A nanobody against a DUF4333 domain-containing protein from Parafrankia

A glutamate on a target helix, touched by all three CDR loops of the starting nanobody, was the landmark of this site on the Parafrankia DUF4333 domain-containing protein. All structures and binding outcomes described here were predicted from models of the complex, and none was measured.

Target sequence: MASVSACSGSVSIGGPDAVAEPELEQRVATALAEQMNQPVPNIDCPGNLAAEVDASIQCVLSVTGDTTRYPVDVRVTSVNGDDDVRFSAQVGTTPLPTDG

Starting nanobody: QVQLVESGGGLVQAGGSLRLSCAASGSISSFSSMGWYRQAPGKQRELVAVIMRSGTTIYADSVEGRSTISSDNAKNTVYLQLSSLKPEDTAVYYCNADKILNRRTLEFESYWGQGTQVTVSS

Modelled complex:
């Protein structure tokens, strides 16, 4: 996880050309929690998400006290100006394999 | 369409306190969350604090115990109280809001303010 934070030198950091992984994880987690009226889940994404329409990433959802993990497909649906990015997030119905 | 305007930044001595405000152009009850991020020169923008519509709050480790985020729905404003300020807290602080646009497909949109400078002198 520390190595992911060290990726702050990504190519386009002159402005928000990408949503940084920790920021993405936090924003997806809070959106899902509010949508579902549930406690904030853990969201683990494999990297930054480009701020470009149709850019996508698969993150992993888990909740404290439950070993089941679900895929979360996150996609940029629109980019409006500098920071006005619209996302969709879909939680898969089939859990990811444990220990795999 | 949605506008967020930060205020309350400025120069403060180490150990001091500031309250940042973020006024929204519309009702903040329509957002799933609002929060604060900060960016120091040459650094990646990082989380400071988030408040969710439910009232749940999340703080970054670097400010836990020294910050309080709160909201006033009547004024459409979110506040960040920072105390025990350190030179390392020097940054531009940005207000952020997320809004769920489609609950069926869980589409959401993020909005950002222009930022307010906080400078902590030693």
């Amino acid at each position: 996880m520390a190595s992911v934070s060290a990726c702050s030198g990504s190519v386009s950091i002159g402005g928000p050309d990408a949503v940084a992984e920790p920021e993405l994880e936090q924003r997806v987690a809070t959106a899902l929690a509010e949508q579902m009226n549930q406690p904030v889940p853990n969201i683990d994404c494999p990297g930054n998400l480009a701020a470009e329409v149709d850019a996508s990433i698969q993150c992993v959802l888990s909740v404290t006290g439950d070993t089941t993990r679900y895929p979360v497909d996150v996609r940029v649906t629109s980019v409006n100006g500098d920071d006005d990015v619209r996302f969709s997030a879909q939680v898969g119905t089939t859990p990811l394999p444990t220990d795999g | 369409q949605v506008q967020l305007v930060e205020s309350g930044g400025g120069l403060v001595q180490a150990g001091g306190s500031l309250r940042l405000s973020c006024a929204a152009s519309g009702s903040i009850s329509s957002f799933s969350s609002m929060g604060w991020y900060r960016q120091a020169p040459g650094k990646q923008r990082e989380l400071v604090a988030v408040i969710m519509r439910s009232g749940t709050t999340i703080y970054a480790d670097s400010v836990e115990g020294r910050s309080t985020i709160s909201s006033d729905n009547a004024k459409n404003t979110v506040y960040l109280q920072l105390s025990s300020l350190k030179p390392e807290d020097t940054a531009v602080y940005y207000c952020n809001a997320d809004k769920i646009l489609n609950r069926r497909t869980l589409e959401f949109e993020s909005y950002w303010g222009q930022g307010t400078q906080v400078t902590v002198s030693s």

Residues were numbered sequentially along each chain, without an antibody numbering scheme. Besides that glutamate, Glu34, the binder covered helical target residues from Glu23 to Gln35, while its CDR3 formed backbone hydrogen bonds with the target strand at Val85, Phe87 and Ala89. Each candidate carried one substitution in the binder and was compared with the incumbent, the best design so far.

1. Leucine in place of Ile100, in CDR3, was predicted to be harmful. Isoleucine had packed against the target's Glu34 and Gln35, whereas the leucine candidate gave no reliable model of the complex. The two residues are the same size, so shape may have mattered.

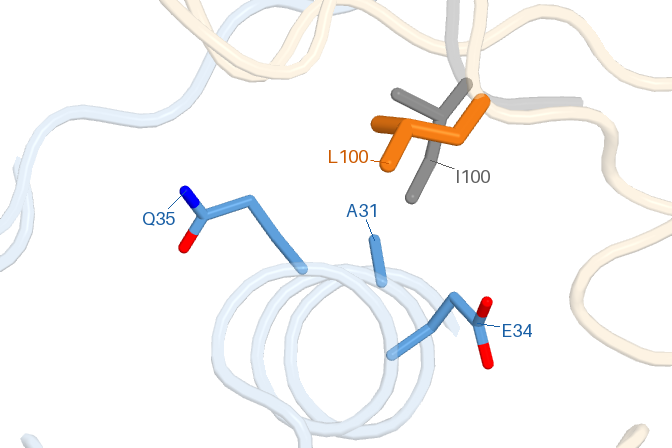
Leucine in place of Ile100 near target Ala31, Glu34 and Gln35, with the old side chain gray, the new one orange and target residues blue. The close-ups each come from a single predicted structure, whose polar contacts are dashed; a bond that most other predictions lack is treated as absent in the text.

2. Arginine in place of Ile100 was a predicted loss. A positive charge might seem suited to the target's Glu34, but no dependable pose emerged to show a salt bridge. The long, flexible side chain may have been a poor replacement for compact packing.

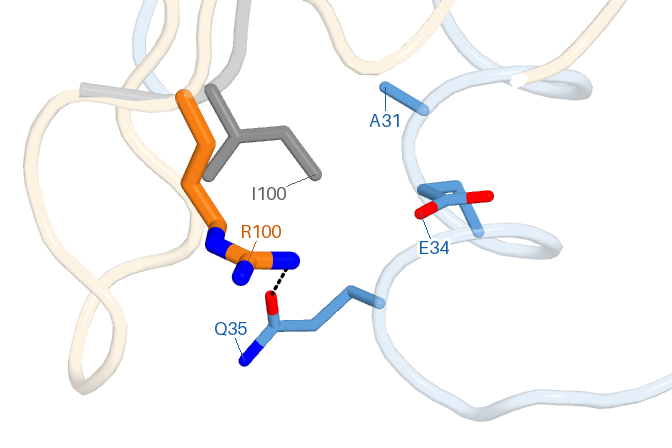
Arginine in place of Ile100, near target Ala31, Glu34 and Gln35.

3. With alanine in place of Ile100, the candidate was expected to be a weaker binder. Its placement on the target was again uncertain. A lone methyl group probably could not supply isoleucine's packing against the helix.

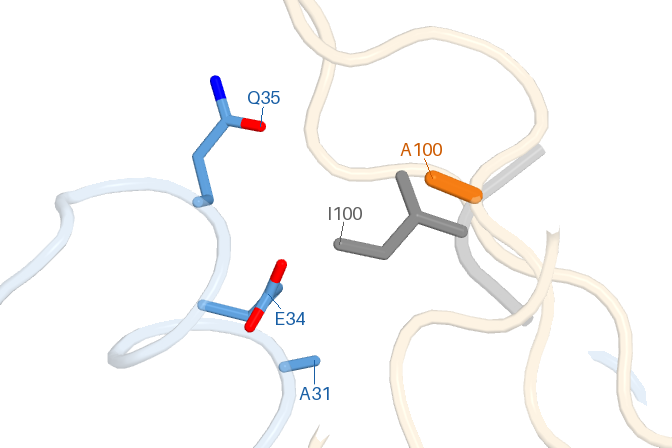
Alanine in place of Ile100, near target Ala31, Glu34 and Gln35.

4. Glutamine in place of Met52, in CDR2, was inferior by the score. Methionine had rested on the target's Thr30, Glu34 and Val40, and the candidate could not be positioned with confidence. A polar amide may have suited that partly nonpolar patch less well. The starting design remained the incumbent.

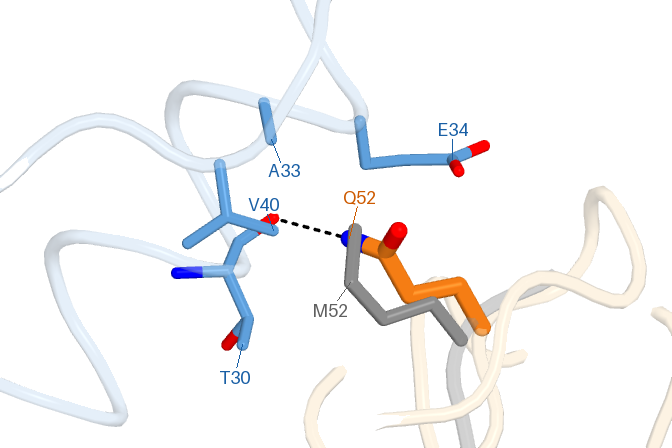
Glutamine in place of Met52, near target Thr30, Ala33, Glu34 and Val40.

5. Histidine in place of Ser32, in CDR1, brought a large predicted gain and was carried forward. Serine had touched only the target's Glu34, while the larger ring also reached Thr30 and Ala31. The binder's Arg103 gained a salt bridge to Glu34, although Ile100 lost contact with Gln35. Broader coverage of the helix and the new charge pair plausibly explained the improvement.

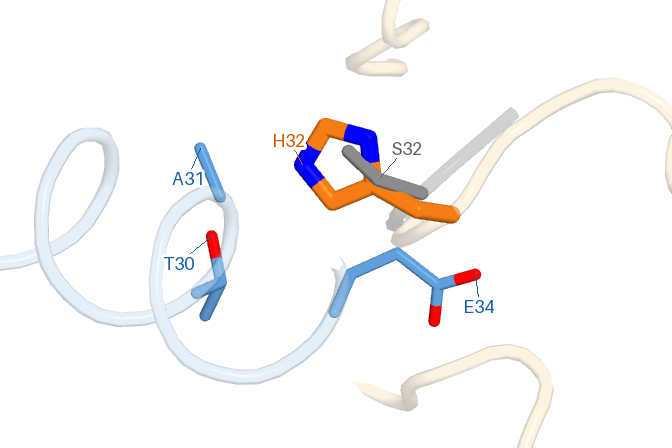
Histidine in place of Ser32, near target Thr30, Ala31 and Glu34.

6. Threonine in place of Ile100 was predicted to be harmful. Where isoleucine packed on the target's Glu34, threonine only grazed Glu34 and Gln35, and the binder's Leu106 lost contact with Ala31. Threonine shares isoleucine's branching but is smaller and more polar. Together, the variants here suggested that both nonpolar bulk and shape counted.

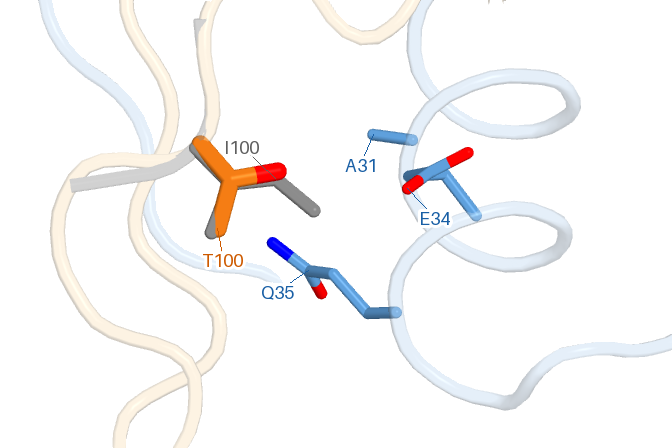
Threonine in place of Ile100, near target Ala31, Glu34 and Gln35.

7. Isoleucine in place of Leu106, in CDR3, was a predicted loss. It kept leucine's packing on the target's Leu32, Gln35 and Ala89 and the backbone hydrogen bond to Ala89, but missed Ala31. The binder's Tyr37 and Ile100 gained contacts, while its Arg45 lost a salt bridge to Asp83 and approached the like-charged Arg27. Branching nearer the backbone may have unsettled the fit.

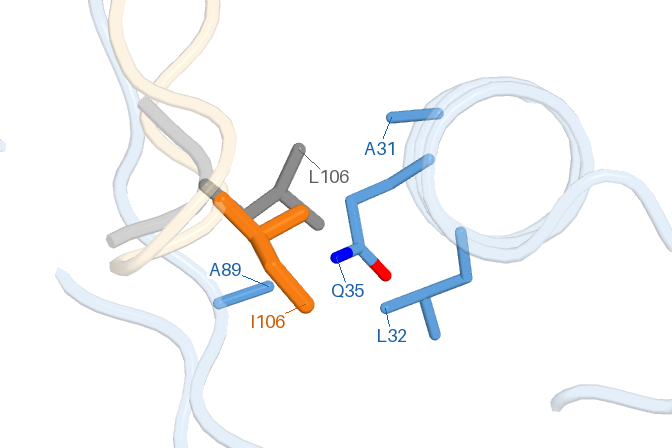
Isoleucine in place of Leu106, near target Ala31, Leu32, Gln35 and Ala89.

8. Isoleucine in place of His32 was expected to make a much weaker binder. It touched the target's Ala31 and Glu34 but not Thr30. Although the binder's Met52 gained packing on Glu34, Ile100 lost it, and Arg103 lost both its salt bridge and its hydrogen bond to that residue. Histidine thus appeared to support a wider network around Glu34.

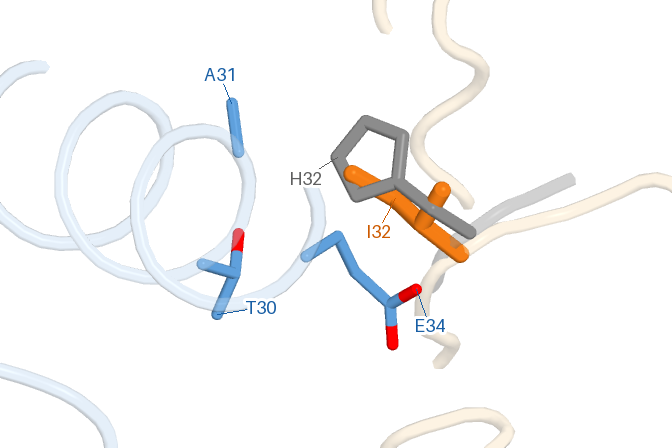
Isoleucine in place of His32, near target Thr30, Ala31 and Glu34.

9. Tyrosine in place of Arg104, in CDR3, was inferior by the score. Both side chains merely brushed the target's Gln35, so local contacts did not explain the result. Elsewhere, the binder's Arg45 lost its salt bridge to Asp83.

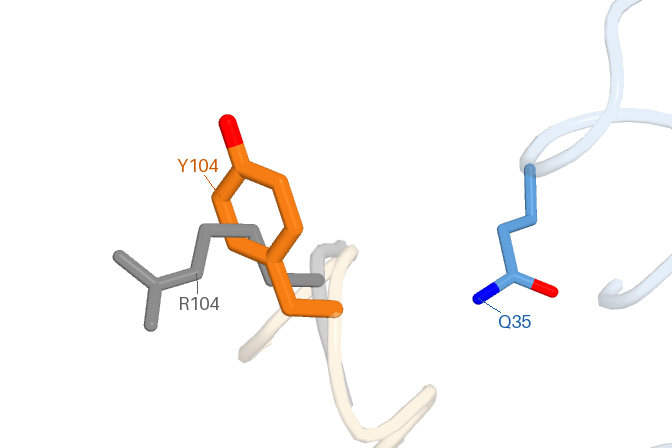
Tyrosine in place of Arg104, near target Gln35.

10. Tryptophan in place of Ile58, in CDR2, caused a large predicted loss. Isoleucine had packed on the target's Gln26 and Val40, but tryptophan kept only Gln26, and the binder's framework Gln44 lost contact with Ala20. The bulky, rigid ring may have shifted how the binder sat.

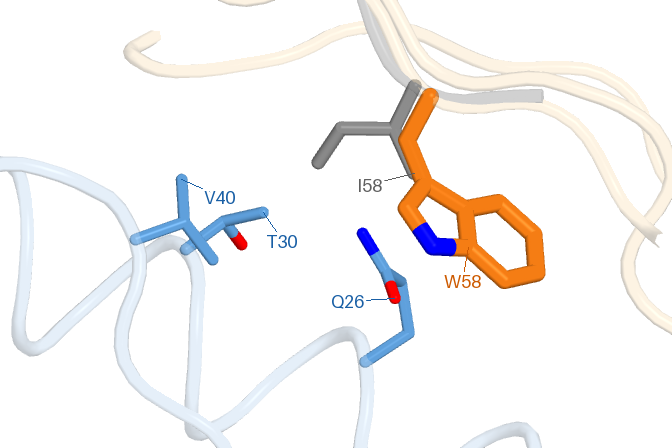
Tryptophan in place of Ile58, near target Gln26, Thr30 and Val40.

11. Isoleucine in place of Leu101, in CDR3, was predicted to be harmless, with no clear benefit. Either residue packed on the target's Arg86, whose flexible side chain could presumably accommodate both shapes. The incumbent kept its leucine.

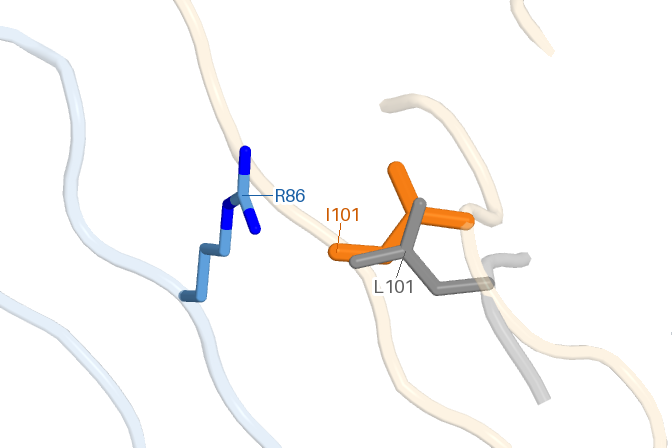
Isoleucine in place of Leu101, near target Arg86.

12. Leucine in place of His32 was far inferior by the score. No trustworthy pose was obtained to compare with histidine's contacts on the target's Thr30, Ala31 and Glu34. As with isoleucine, nonpolar bulk seemed unable to stand in for the flat, polar ring.

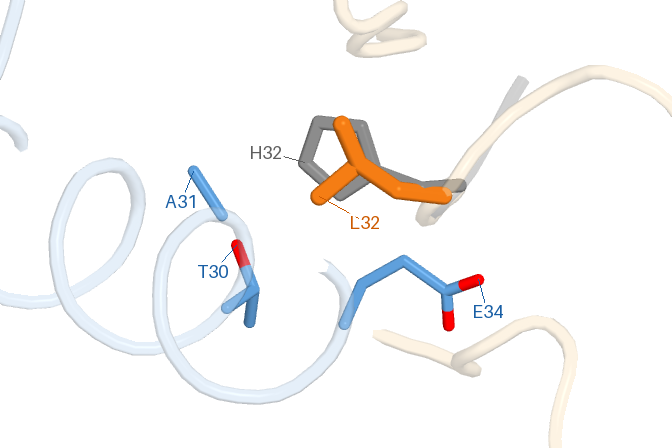
Leucine in place of His32, near target Thr30, Ala31 and Glu34.

13. Valine in place of Glu107, in CDR3, was predicted to be helpful and joined His32 in the incumbent. It gave up glutamate's hydrogen bond to the target's Thr77 but still packed on Arg86. The binder's Arg104 gained a backbone hydrogen bond to Gln35, and its Tyr111 reached Asp84. Valine favors extended backbones and may have steadied this segment along the target strand.

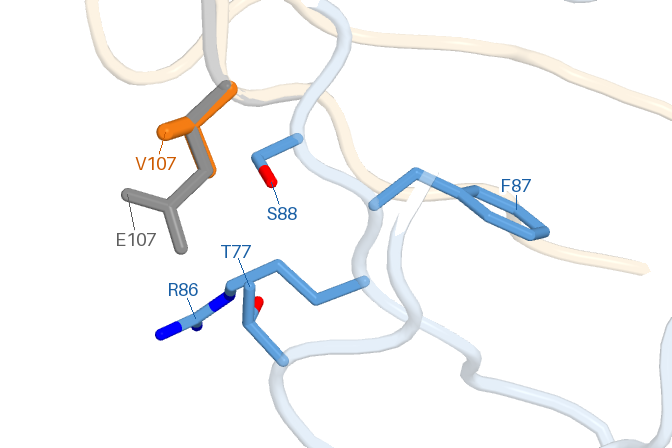
Valine in place of Glu107, near target Thr77, Arg86, Phe87 and Ser88.

14. Arginine in place of Glu109, in CDR3, gave an expected stronger binder, which became the incumbent. Glutamate had formed a salt bridge with the target's Arg86. Arginine formed one with Asp84, hydrogen-bonded to the backbone of Asp83 and packed on Asp84 and Arg86. These contacts apparently outweighed the like charge of Arg86 and several losses: the binder's Val107 left Arg86, Tyr111 left Asp84, and Ser110 lost its backbone hydrogen bond to Val85.

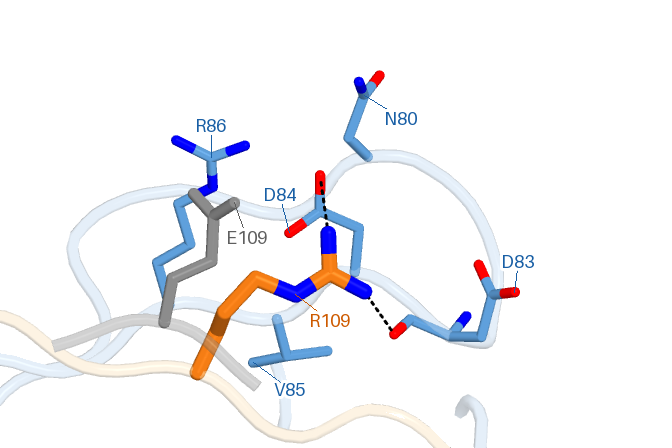
Arginine in place of Glu109, near target Asn80, Asp83, Asp84, Val85 and Arg86.

15. Proline in place of His32 was a predicted loss. Like the original serine, it touched only the target's Glu34, leaving Thr30 and Ala31. Its compact ring probably lacked the reach to span the helix face.

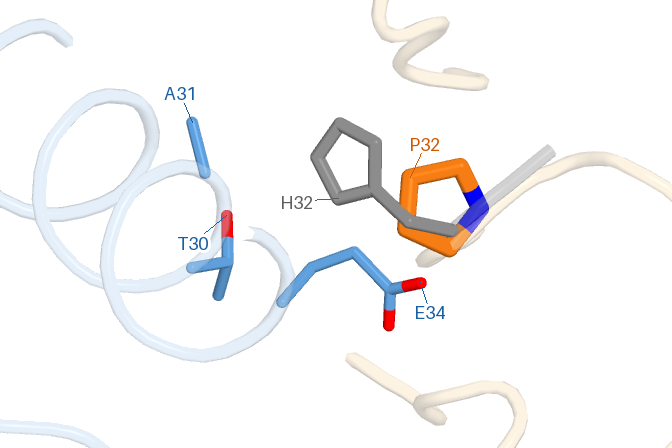
Proline in place of His32, near target Thr30, Ala31 and Glu34.

16. Glutamate in place of Asp98, in CDR3, was superior by the score and was kept. Aspartate had paired with the target's Arg27 in the starting design, but in the incumbent it made only marginal contact with Arg27 and Thr30. Glutamate packed on Arg27 and restored the salt bridge, most likely because its extra methylene carried the same charge farther.

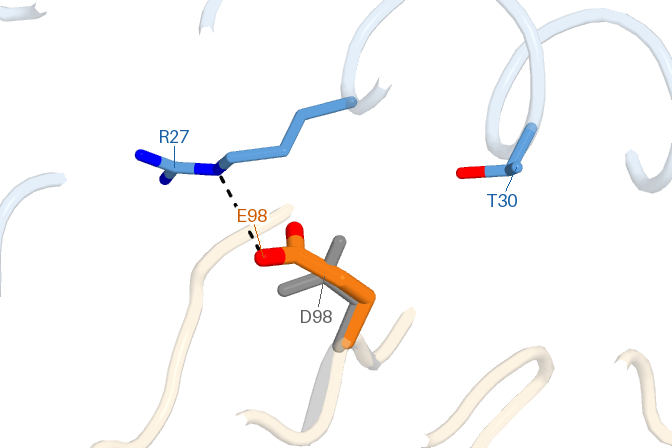
Glutamate in place of Asp98, near target Arg27 and Thr30.

17. Leucine in place of His32, now tested alongside Val107, Arg109 and Glu98, was again predicted to be very harmful. Histidine had still packed on the target's Thr30, Ala31 and Glu34, whereas leucine left the complex without a reliable model. The CDR3 substitutions evidently did not compensate, and the incumbent stood.

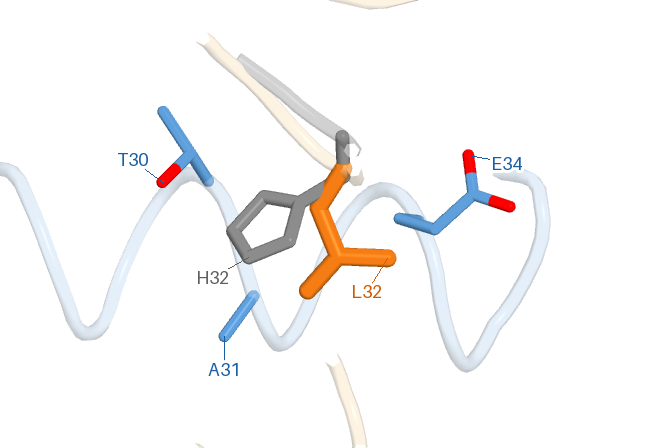
Leucine in place of His32, near target Thr30, Ala31 and Glu34.

The best design overall was candidate 16, carrying His32, Glu98, Val107 and Arg109. It was predicted to be a much stronger binder than the starting nanobody, and its interface was modelled with confidence.

Final nanobody: QVQLVESGGGLVQAGGSLRLSCAASGSISSFHSMGWYRQAPGKQRELVAVIMRSGTTIYADSVEGRSTISSDNAKNTVYLQLSSLKPEDTAVYYCNAEKILNRRTLVFRSYWGQGTQVTVSS

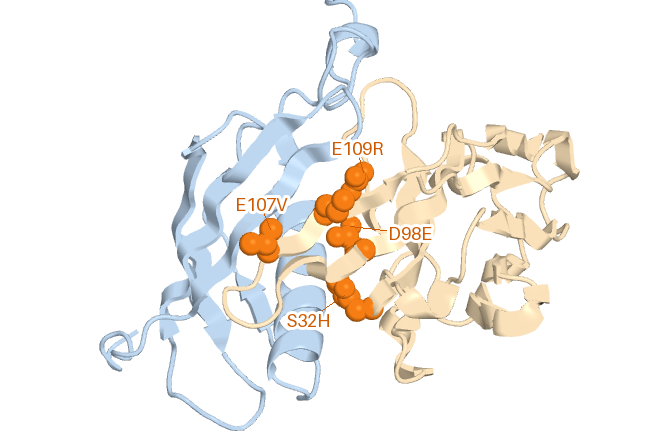
The final complex, with the target pale blue, the binder pale orange and side chains that differ from the start as orange spheres.

The predictions favored a binder that engaged both the target's helix and its strand. On the helix, they favored histidine at binder position 32 across Thr30, Ala31 and Glu34, with Ile100 packed on Glu34 and Arg53 and Arg103 paired with its charge. Nonpolar Met52 and Ile58 suited the patch around Gln26, Thr30 and Val40. The binder's Leu106 and Phe108 packed against the helix while bonding through their backbones to Ala89 and Phe87, although position 108 was never varied. Valine was preferred at 107, and either leucine or isoleucine served at 101. Charges fared best when they reached a partner, with glutamate at 98 meeting the target's Arg27 and arginine at 109 meeting Asp84.

The predictions argued most strongly against leucine or isoleucine at binder position 32 and tryptophan at 58. They also disfavored proline at 32, glutamine at 52, tyrosine at 104, isoleucine at 106 and every replacement tried for Ile100.